The target is a YCII-related domain-containing protein from Actinomarinicola tropica.

Target sequence: MYLVTLEITDPTHAGAHAPGHAAWIDRGVEDGVFLLVGSVPGRGGAILARRTSEATLSARVHQDPFVAHGVATPTITEIVPSRIHPELAAAVGR

Starting nanobody, numbered sequentially like the target: QVQLQESGGGLVQPGGSLRLSCAASGDFSSDTVVGWYRQAPGHQRELVAVKISEDTTIYTESVKGRFTISRDNARKMVYLQMNSLKPEDTAVYYCNARVSRRRGRTIRYKAYWGQGTQVTVSS

Computed backbone of the complex, before any changes:
Amino acid sequence: MYLVTLEITDPTHAGAHAPGHAAWIDRGVEDGVFLLVGSVPGRGGAILARRTSEATLSARVHQDPFVAHGVATPTITEIVPSRIHPELAAAVGR
Amino acid sequence: QVQLQESGGGLVQPGGSLRLSCAASGDFSSDTVVGWYRQAPGHQRELVAVKISEDTTIYTESVKGRFTISRDNARKMVYLQMNSLKPEDTAVYYCNARVSRRRGRTIRYKAYWGQGTQVTVSS
Repeated sequence: MYLVTLEITDPTHAGAHAPGHAAWIDRGVEDGVFLLVGSVPGRGGAILARRTSEATLSARVHQDPFVAHGVATPTITEIVPSRIHPELAAAVGR
Repeated sequence: QVQLQESGGGLVQPGGSLRLSCAASGDFSSDTVVGWYRQAPGHQRELVAVKISEDTTIYTESVKGRFTISRDNARKMVYLQMNSLKPEDTAVYYCNARVSRRRGRTIRYKAYWGQGTQVTVSS
């Protein structure tokens, strides 16, 4: 399981790429890879991802228009779950 | 730390070809994401091509079928083959590398840029 953070490092062109970024998010959710996508106010975006390898997730993240055009700097962190709320167990399951 | 130096720019007639080269030094590996960007006077820098992996390459629509990005990992080189050049391709072309930095289970991708090489397509 992975946490992706998208730190906004050059906001100057964020508006120009926002529609493509939203479409990229929607595809990740539709594909069943993005479980949760949200913003961290003042910093950027956060994504909880599953059912992917690190390499496959990296390739997906680099297709984000925000990453490709230098609006955001991505970080990928592997999370090994130790405790899962029962309401999420089936969604995090394989 | 990566340093990038472009070469191969110049003046070419419409319909002609050029091959841009980018020499990398420092932390450059097979998992480095490489790309070419361009900036015309009065315009923002735009993506031309990004080679994310051996299986995944992004091209801007206006260059699809005409431009090809490639790399030589042993020589730490990135190339852009530009065919069927048009006046609209006139710009400064920048090499870009996104280098992974691993610390434990976390990977951060930092971008590095070259100084650019001028391409002018004029009759």

All structures and binding effects described here are computed predictions, not laboratory measurements.

## Mutant 1

Val33Thr, Arg98Ala and Thr106Ile likely make a far poorer binder than the starting design, our first incumbent. Originally, Val33 rests against target His62, Arg98 hydrogen-bonds to the backbone of target Val67 and Ala68, and Thr106 hydrogen-bonds to target Thr77. Alanine and isoleucine cannot make those side-chain bonds, but the mutant has no reliable pose to confirm a cause.

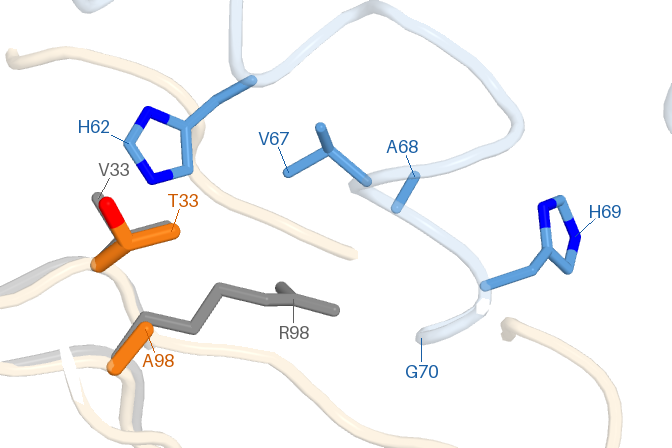
Arg98Ala and Val33Thr are overlaid on the earlier pose near His62, Val67 and Ala68, with old side chains gray, new ones orange and target residues blue. These views use one predicted model apiece and draw its polar contacts as dashes; the text follows the consensus of the predictions, so the two can differ.

## Mutant 2

With Arg98Trp, Arg105Tyr and Tyr109Met, the predicted binding outlook is strongly negative. In the incumbent's CDR3 loop, Arg105 forms a salt bridge with target Glu78, while Tyr109 hydrogen-bonds to target Ser58 and lies against His62, Pro74 and Ile76. Losing a ring and two positive charges could each matter; the model cannot place this mutant confidently.

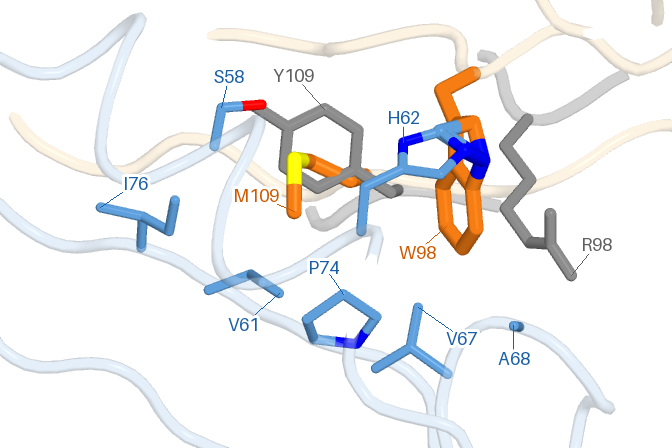
Tyr109Met and Arg98Trp are shown with target Ser58, His62, Ala68 and Pro74.

## Mutant 3

Given Val33His and Tyr109His, the model expects greatly diminished binding. Both original side chains touch target His62, and histidines may be too polar to replace that packing. This is only an inference, since no dependable pose emerges.

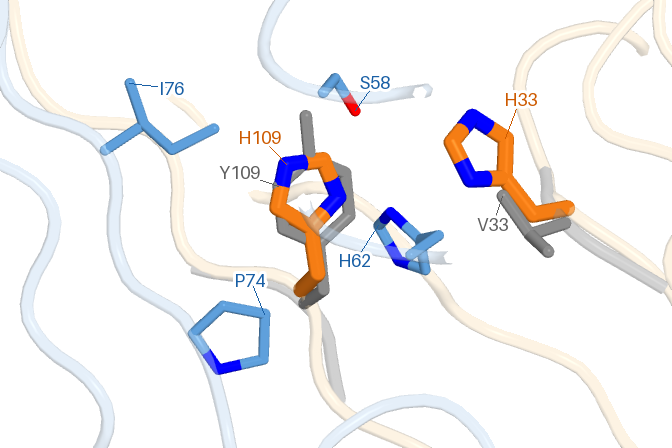
Tyr109His and Val33His appear with target Ser58, His62, Pro74 and Ile76.

## Mutant 4

Consider Arg102Asn and Arg108Tyr. Predicted affinity is about unchanged, and the incumbent stays. The arginines' salt bridges, to target Glu54 and Glu7 respectively, disappear, as does Tyr109's backbone bond to target Pro74. Asn102 finds no steady partner, and Tyr108 leans on target Thr75 instead of Thr73. Both bridges seem dispensable, unless the new packing compensates.

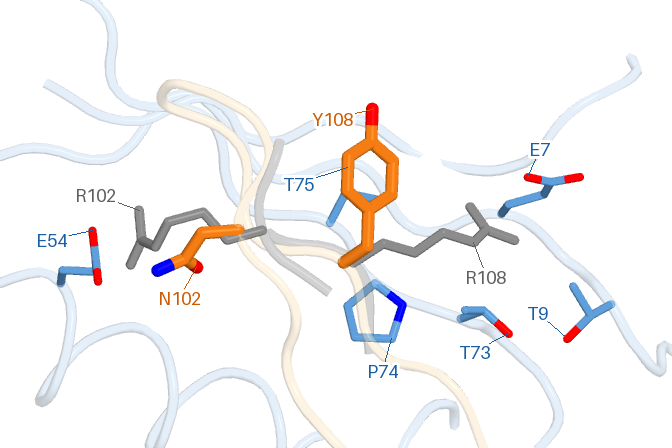
Arg108Tyr and Arg102Asn are drawn with target Glu7, Glu54, Thr73 and Thr75.

## Mutant 5

Arg102Lys and Ile107Tyr produce weaker predicted binding, with no trustworthy pose. The incumbent's Ile107 packs against target Glu54 and pairs its backbone with target Ile76. Lysine preserves the charge at 102, so suspicion falls on the bulky tyrosine, although neither change is tested alone.

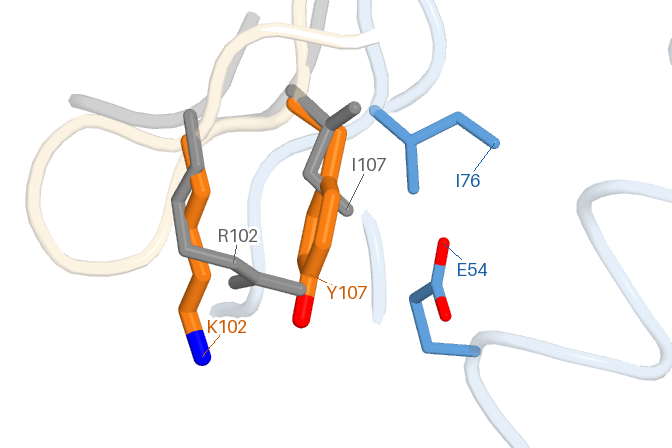
Ile107Tyr and Arg102Lys are shown beside target Glu54 and Ile76.

## Mutant 6

Val33Ile and Arg108Lys likely make a better binder, which becomes the incumbent. Ile33, in CDR1, still meets target His62, and Lys108 trades target Glu7 and Thr73 for packing on Thr75. Tyr109 loses its backbone bond to target Pro74 and its contact with Ile76. The contacts do not readily explain the gain.

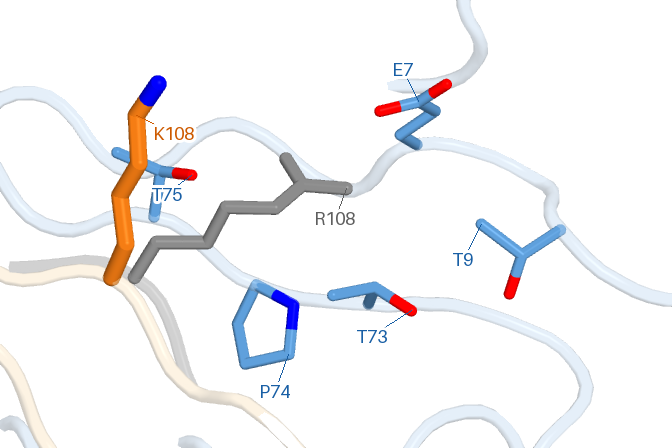
Arg108Lys is shown with target Glu7, Thr73 and Thr75.

## Mutant 7

For Thr56His and Arg102Tyr, the computed binding outlook is sharply negative, and the pose is uncertain. Thr56, in CDR2, sits against target Gln63, where a ring might not fit. Tyrosine also forfeits the bridge to target Glu54, though mutant 4 tolerates that loss.

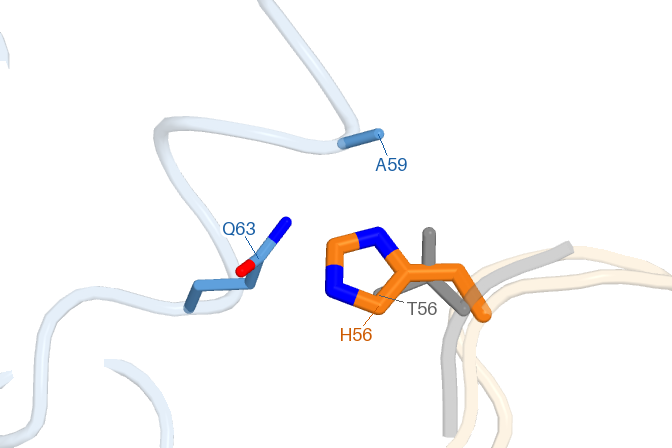
Thr56His is overlaid on the earlier pose near target Ala59 and Gln63.

## Mutant 8

Given Arg105His, Ile107Leu and Lys108Asp, the model expects diminished binding. His105 retains the backbone bond to target Glu78 but loses the salt bridge and packing. Leu107 and Asp108 preserve their predecessors' contacts, while Arg98 stops packing against target Ala68. Shifting the loop toward negative charge may be unhelpful near the target's glutamates.

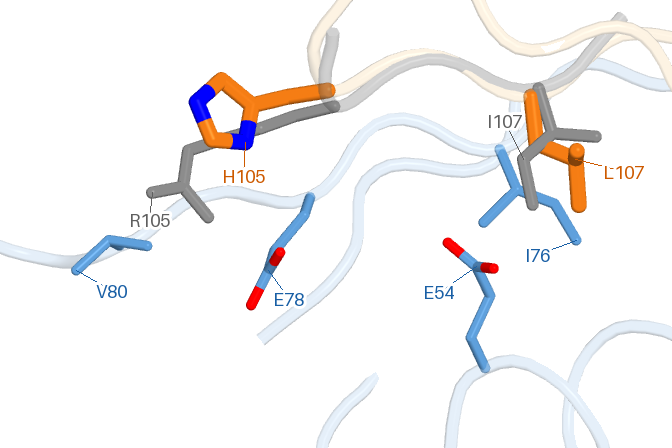
Arg105His and Ile107Leu appear with target Glu54, Ile76 and Glu78.

## Mutant 9

Consider Ile33Val and Lys108Thr. Relative to the incumbent, predicted affinity is lowered. Val33 still touches target His62, and Thr108 replaces packing on target Thr75 with a hydrogen bond. The contacts offer no clear explanation, and show that an added hydrogen bond need not mean a better design.

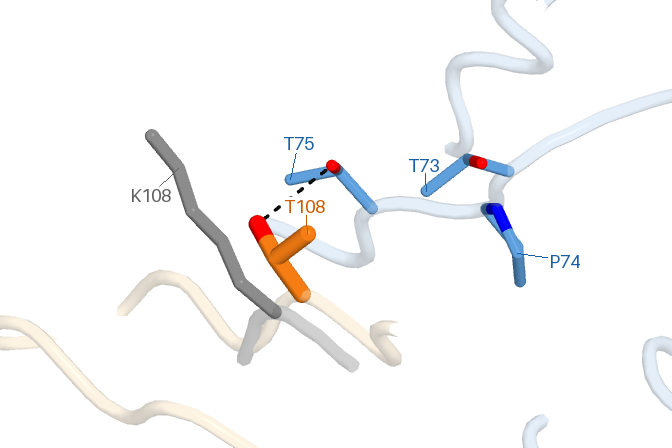
Lys108Thr is drawn with target Thr73, Pro74 and Thr75.

## Mutant 10

Arg98Pro and Tyr109Phe produce much weaker predicted binding. Pro98 only grazes target His62, giving up the bonds to the backbone of target Val67 and Ala68, and it may distort the base of CDR3. Phe109 still packs against target His62 and Pro74 but lacks the hydroxyl that bonds to Ser58. Either change could be responsible.

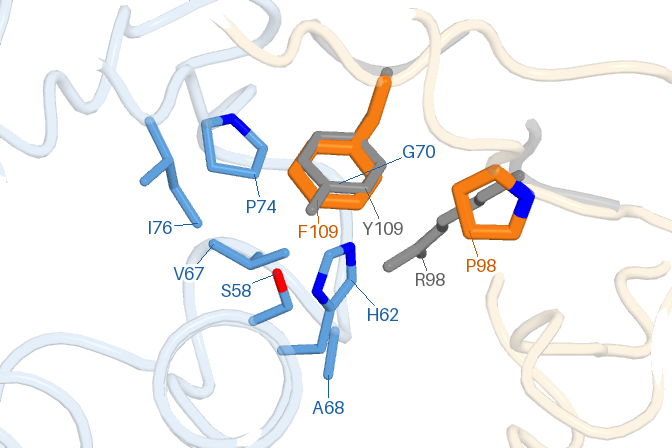
Tyr109Phe and Arg98Pro are shown with target Ser58, His62, Val67, Ala68 and Pro74.

## Mutant 11

Thr56Asn, Arg102Lys and Tyr109Ile likely make a far poorer binder. Asn56 scarcely reaches target Gln63, Lys102 keeps the bridge to target Glu54, and Ile109 loses the bond to target Ser58 while gaining a backbone bond to Pro74. Binder Tyr37, Arg45 and Arg98 gain contacts, but Gln44 releases target His13 and Ile52 leaves target His62. The smaller side chain at 109 may let the interface shift unfavorably.

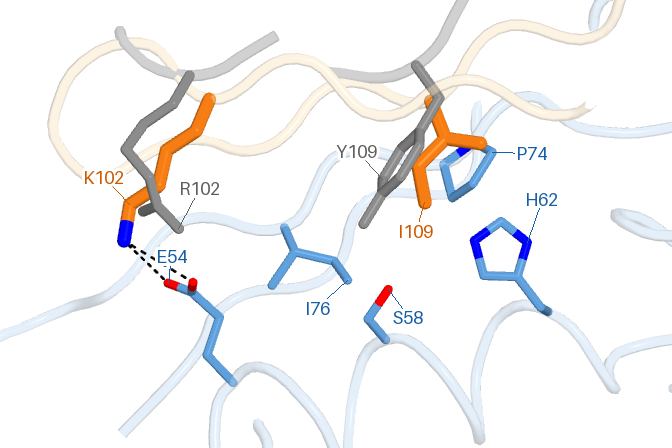
Tyr109Ile and Arg102Lys appear with target Glu54, Ser58, His62 and Pro74.

## Mutant 12

With Ile33Thr and Tyr109Leu, the predicted binding outlook is again strongly negative, and no convincing pose forms. Both positions previously cover target His62. A small polar residue and a ringless one plausibly leave that surface poorly packed.

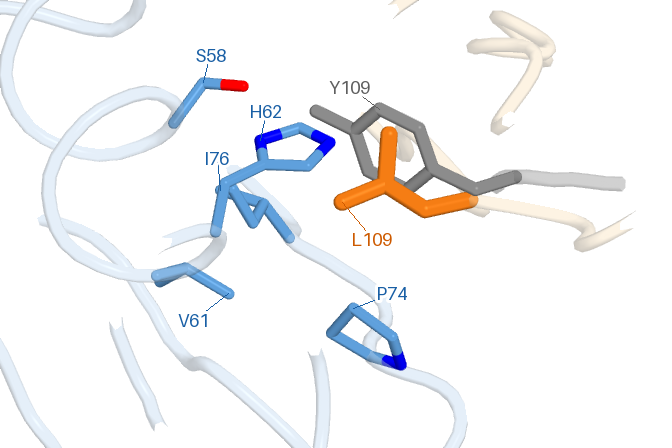
Tyr109Leu is shown with target Ser58, His62, Pro74 and Ile76.

## Mutant 13

Given Arg102Glu and Ile107Tyr, the model expects much poorer binding. The nanobody docks differently: Glu102 has no stable contact, and Tyr107 lands on target Ala23, away from Glu54 and Ile76. Repulsion from target Glu54 could contribute, as could the tyrosine shared with mutant 5.

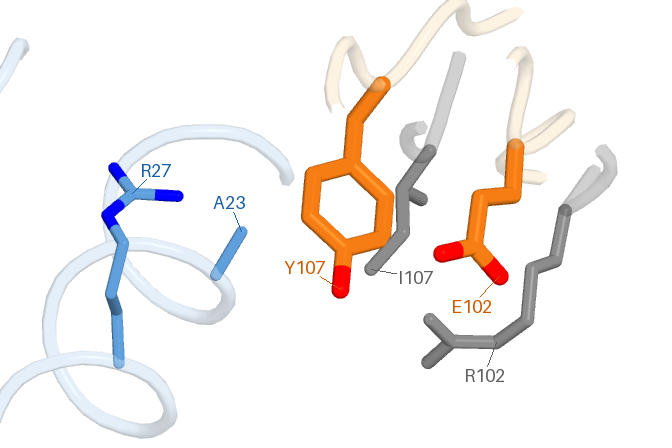
Ile107Tyr and Arg102Glu are shown near target Ala23 and Arg27, with the old binder overlaid on the new pose.

## Mutant 14

Consider Thr56His and Ile58Gly. Predicted affinity falls steeply, leaving no reliable pose. Both original CDR2 residues pack against target Gln63. Glycine removes one supporting side chain and may loosen the backbone, while histidine may crowd the site, as suspected in mutant 7.

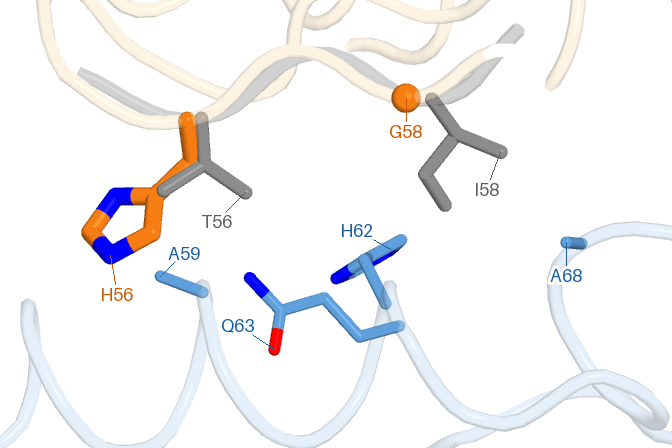
Thr56His and Ile58Gly appear with target Ala59, His62 and Gln63.

## Mutant 15

Thr56Ala and Arg98Lys produce tighter predicted binding, giving a new incumbent. Ala56 just brushes target Gln63, and Lys98 exchanges arginine's bonds to the target backbone for glancing contact with His62 and Val67. Tyr109 regains its packing against target Ile76. Smaller side chains may let CDR3 settle better; the arginine's bonds are evidently not essential.

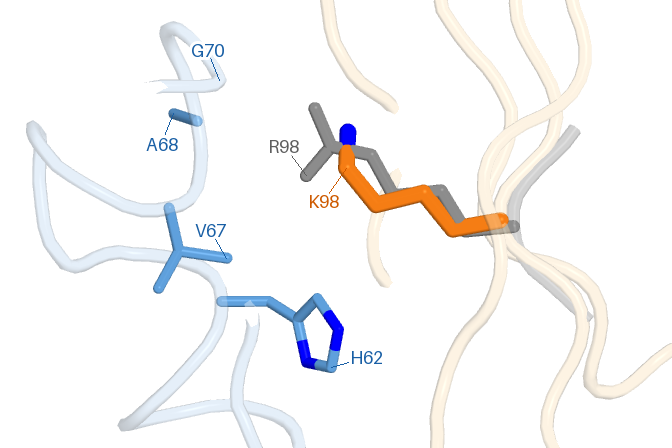
Arg98Lys is drawn with target His62, Val67 and Ala68.

## Mutant 16

Ile33Val, Lys108Thr and Tyr109Trp likely make a better binder, and all three carry forward. Val33 and Thr108 maintain packing on target His62 and Thr75. Trp109 gives up the hydrogen bond to target Ser58 but packs against it along with His62, Pro74 and Ile76. Because the first two changes fare poorly in mutant 9, the broader ring is the likeliest source of the gain, though the background now differs at 56 and 98.

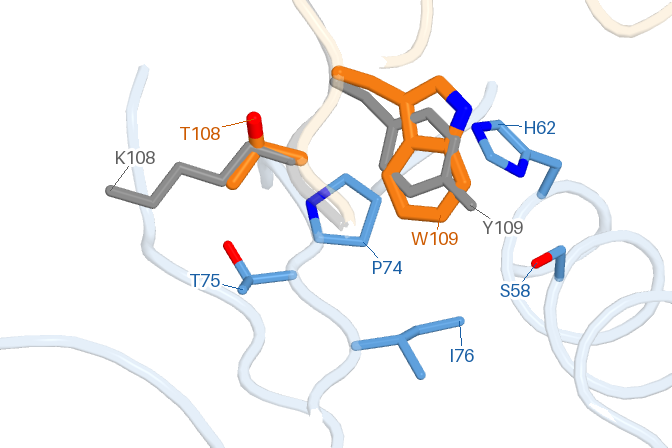
Tyr109Trp and Lys108Thr are shown with target Ser58, His62, Pro74, Thr75 and Ile76.

## Mutant 17

For Ile52Phe and Arg105Lys, the modelled binding outlook is strongly negative. Ile52 touches target Ala59, His62 and Gln63, whereas Phe52 misses Gln63. Lys105 keeps the backbone bond to target Glu78 but no longer packs against it. Shape probably matters here, since preserving hydrophobicity and charge is not enough.

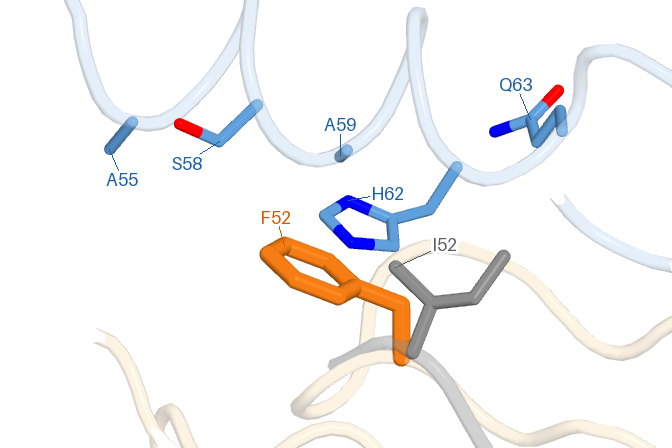
Ile52Phe appears with target Ala59, His62 and Gln63.

## Mutant 18

Given Lys98Asp and Trp109Phe, the model expects greatly diminished binding. Asp98 turns a faint contact with target His62 into a hydrogen bond, but Phe109 no longer reaches target Ser58, and Thr108 loses target Thr75. The smaller ring, the reversed charge or both may outweigh the new bond.

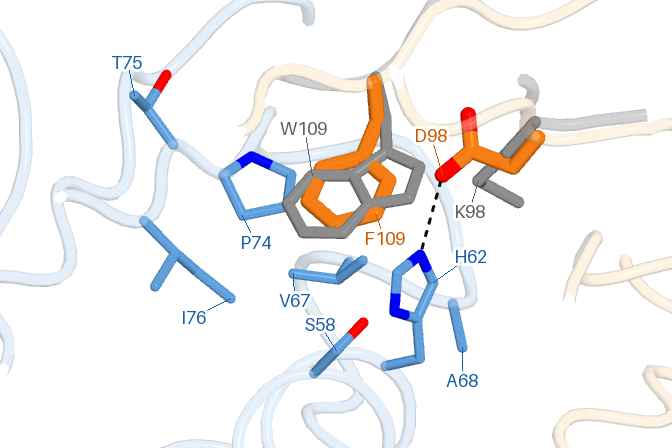
Trp109Phe and Lys98Asp are drawn with target Ser58, His62, Pro74 and Thr75.

## Mutant 19

Consider Asp31Ser, Ser100Pro and Thr108Lys. Predicted affinity is neither clearly raised nor lowered, so the incumbent stays. Positions 31 and 100 make no steady target contact before or after, and lysine packs on target Thr75 as threonine does, which fits the neutral result.

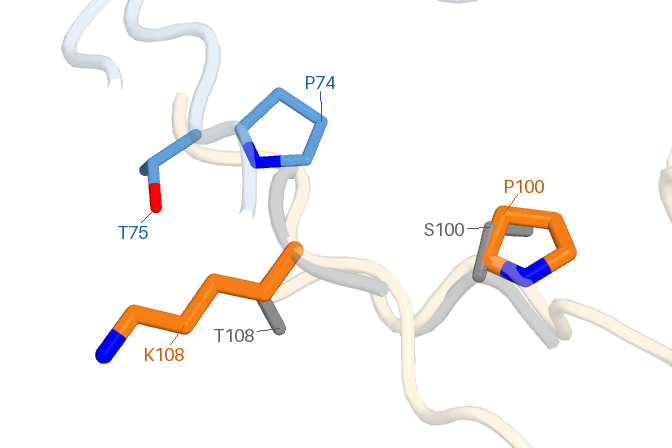
Thr108Lys and Ser100Pro are shown with target Pro74 and Thr75.

## What the target wants

The best design is mutant 16, which differs from the start by Thr56Ala, Arg98Lys, Arg108Thr and Tyr109Trp. It is predicted to bind far better, with a confidently modelled interface.

Its sequence is: QVQLQESGGGLVQPGGSLRLSCAASGDFSSDTVVGWYRQAPGHQRELVAVKISEDATIYTESVKGRFTISRDNARKMVYLQMNSLKPEDTAVYYCNAKVSRRRGRTITWKAYWGQGTQVTVSS

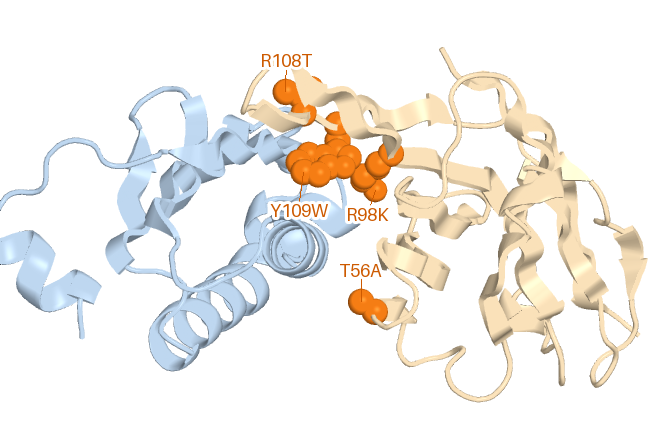
The final complex shows the target in pale blue, the binder in pale orange and side chains that differ from the start as orange spheres.

The predictions favor a CDR3 that runs along the target's strand, with backbone bonds from Arg105 to target Glu78 and Ile107 to target Ile76, and a hydrogen bond from Thr106 to target Thr77. They favor a large aromatic at 109, preferably tryptophan, spanning the target's helical Ser58 and His62 and its strand residues Pro74 and Ile76. Branched hydrophobic side chains at binder 33 and 52 complete the packing around target His62. In the framework, Tyr37 and Leu47 meet target Ala68, and Gln44 meets target His13.

The model prefers a small residue at 56 paired with lysine at 98. Position 108 accepts several side chains against target Thr75, and Arg102's bridge to target Glu54 appears optional. Substitutions to avoid, as judged from combined changes, are anything smaller than tyrosine at 109, polar residues at 33, rings at 52, 56 or 107, replacements for Arg105, and acidic residues at 98, 102 or 108.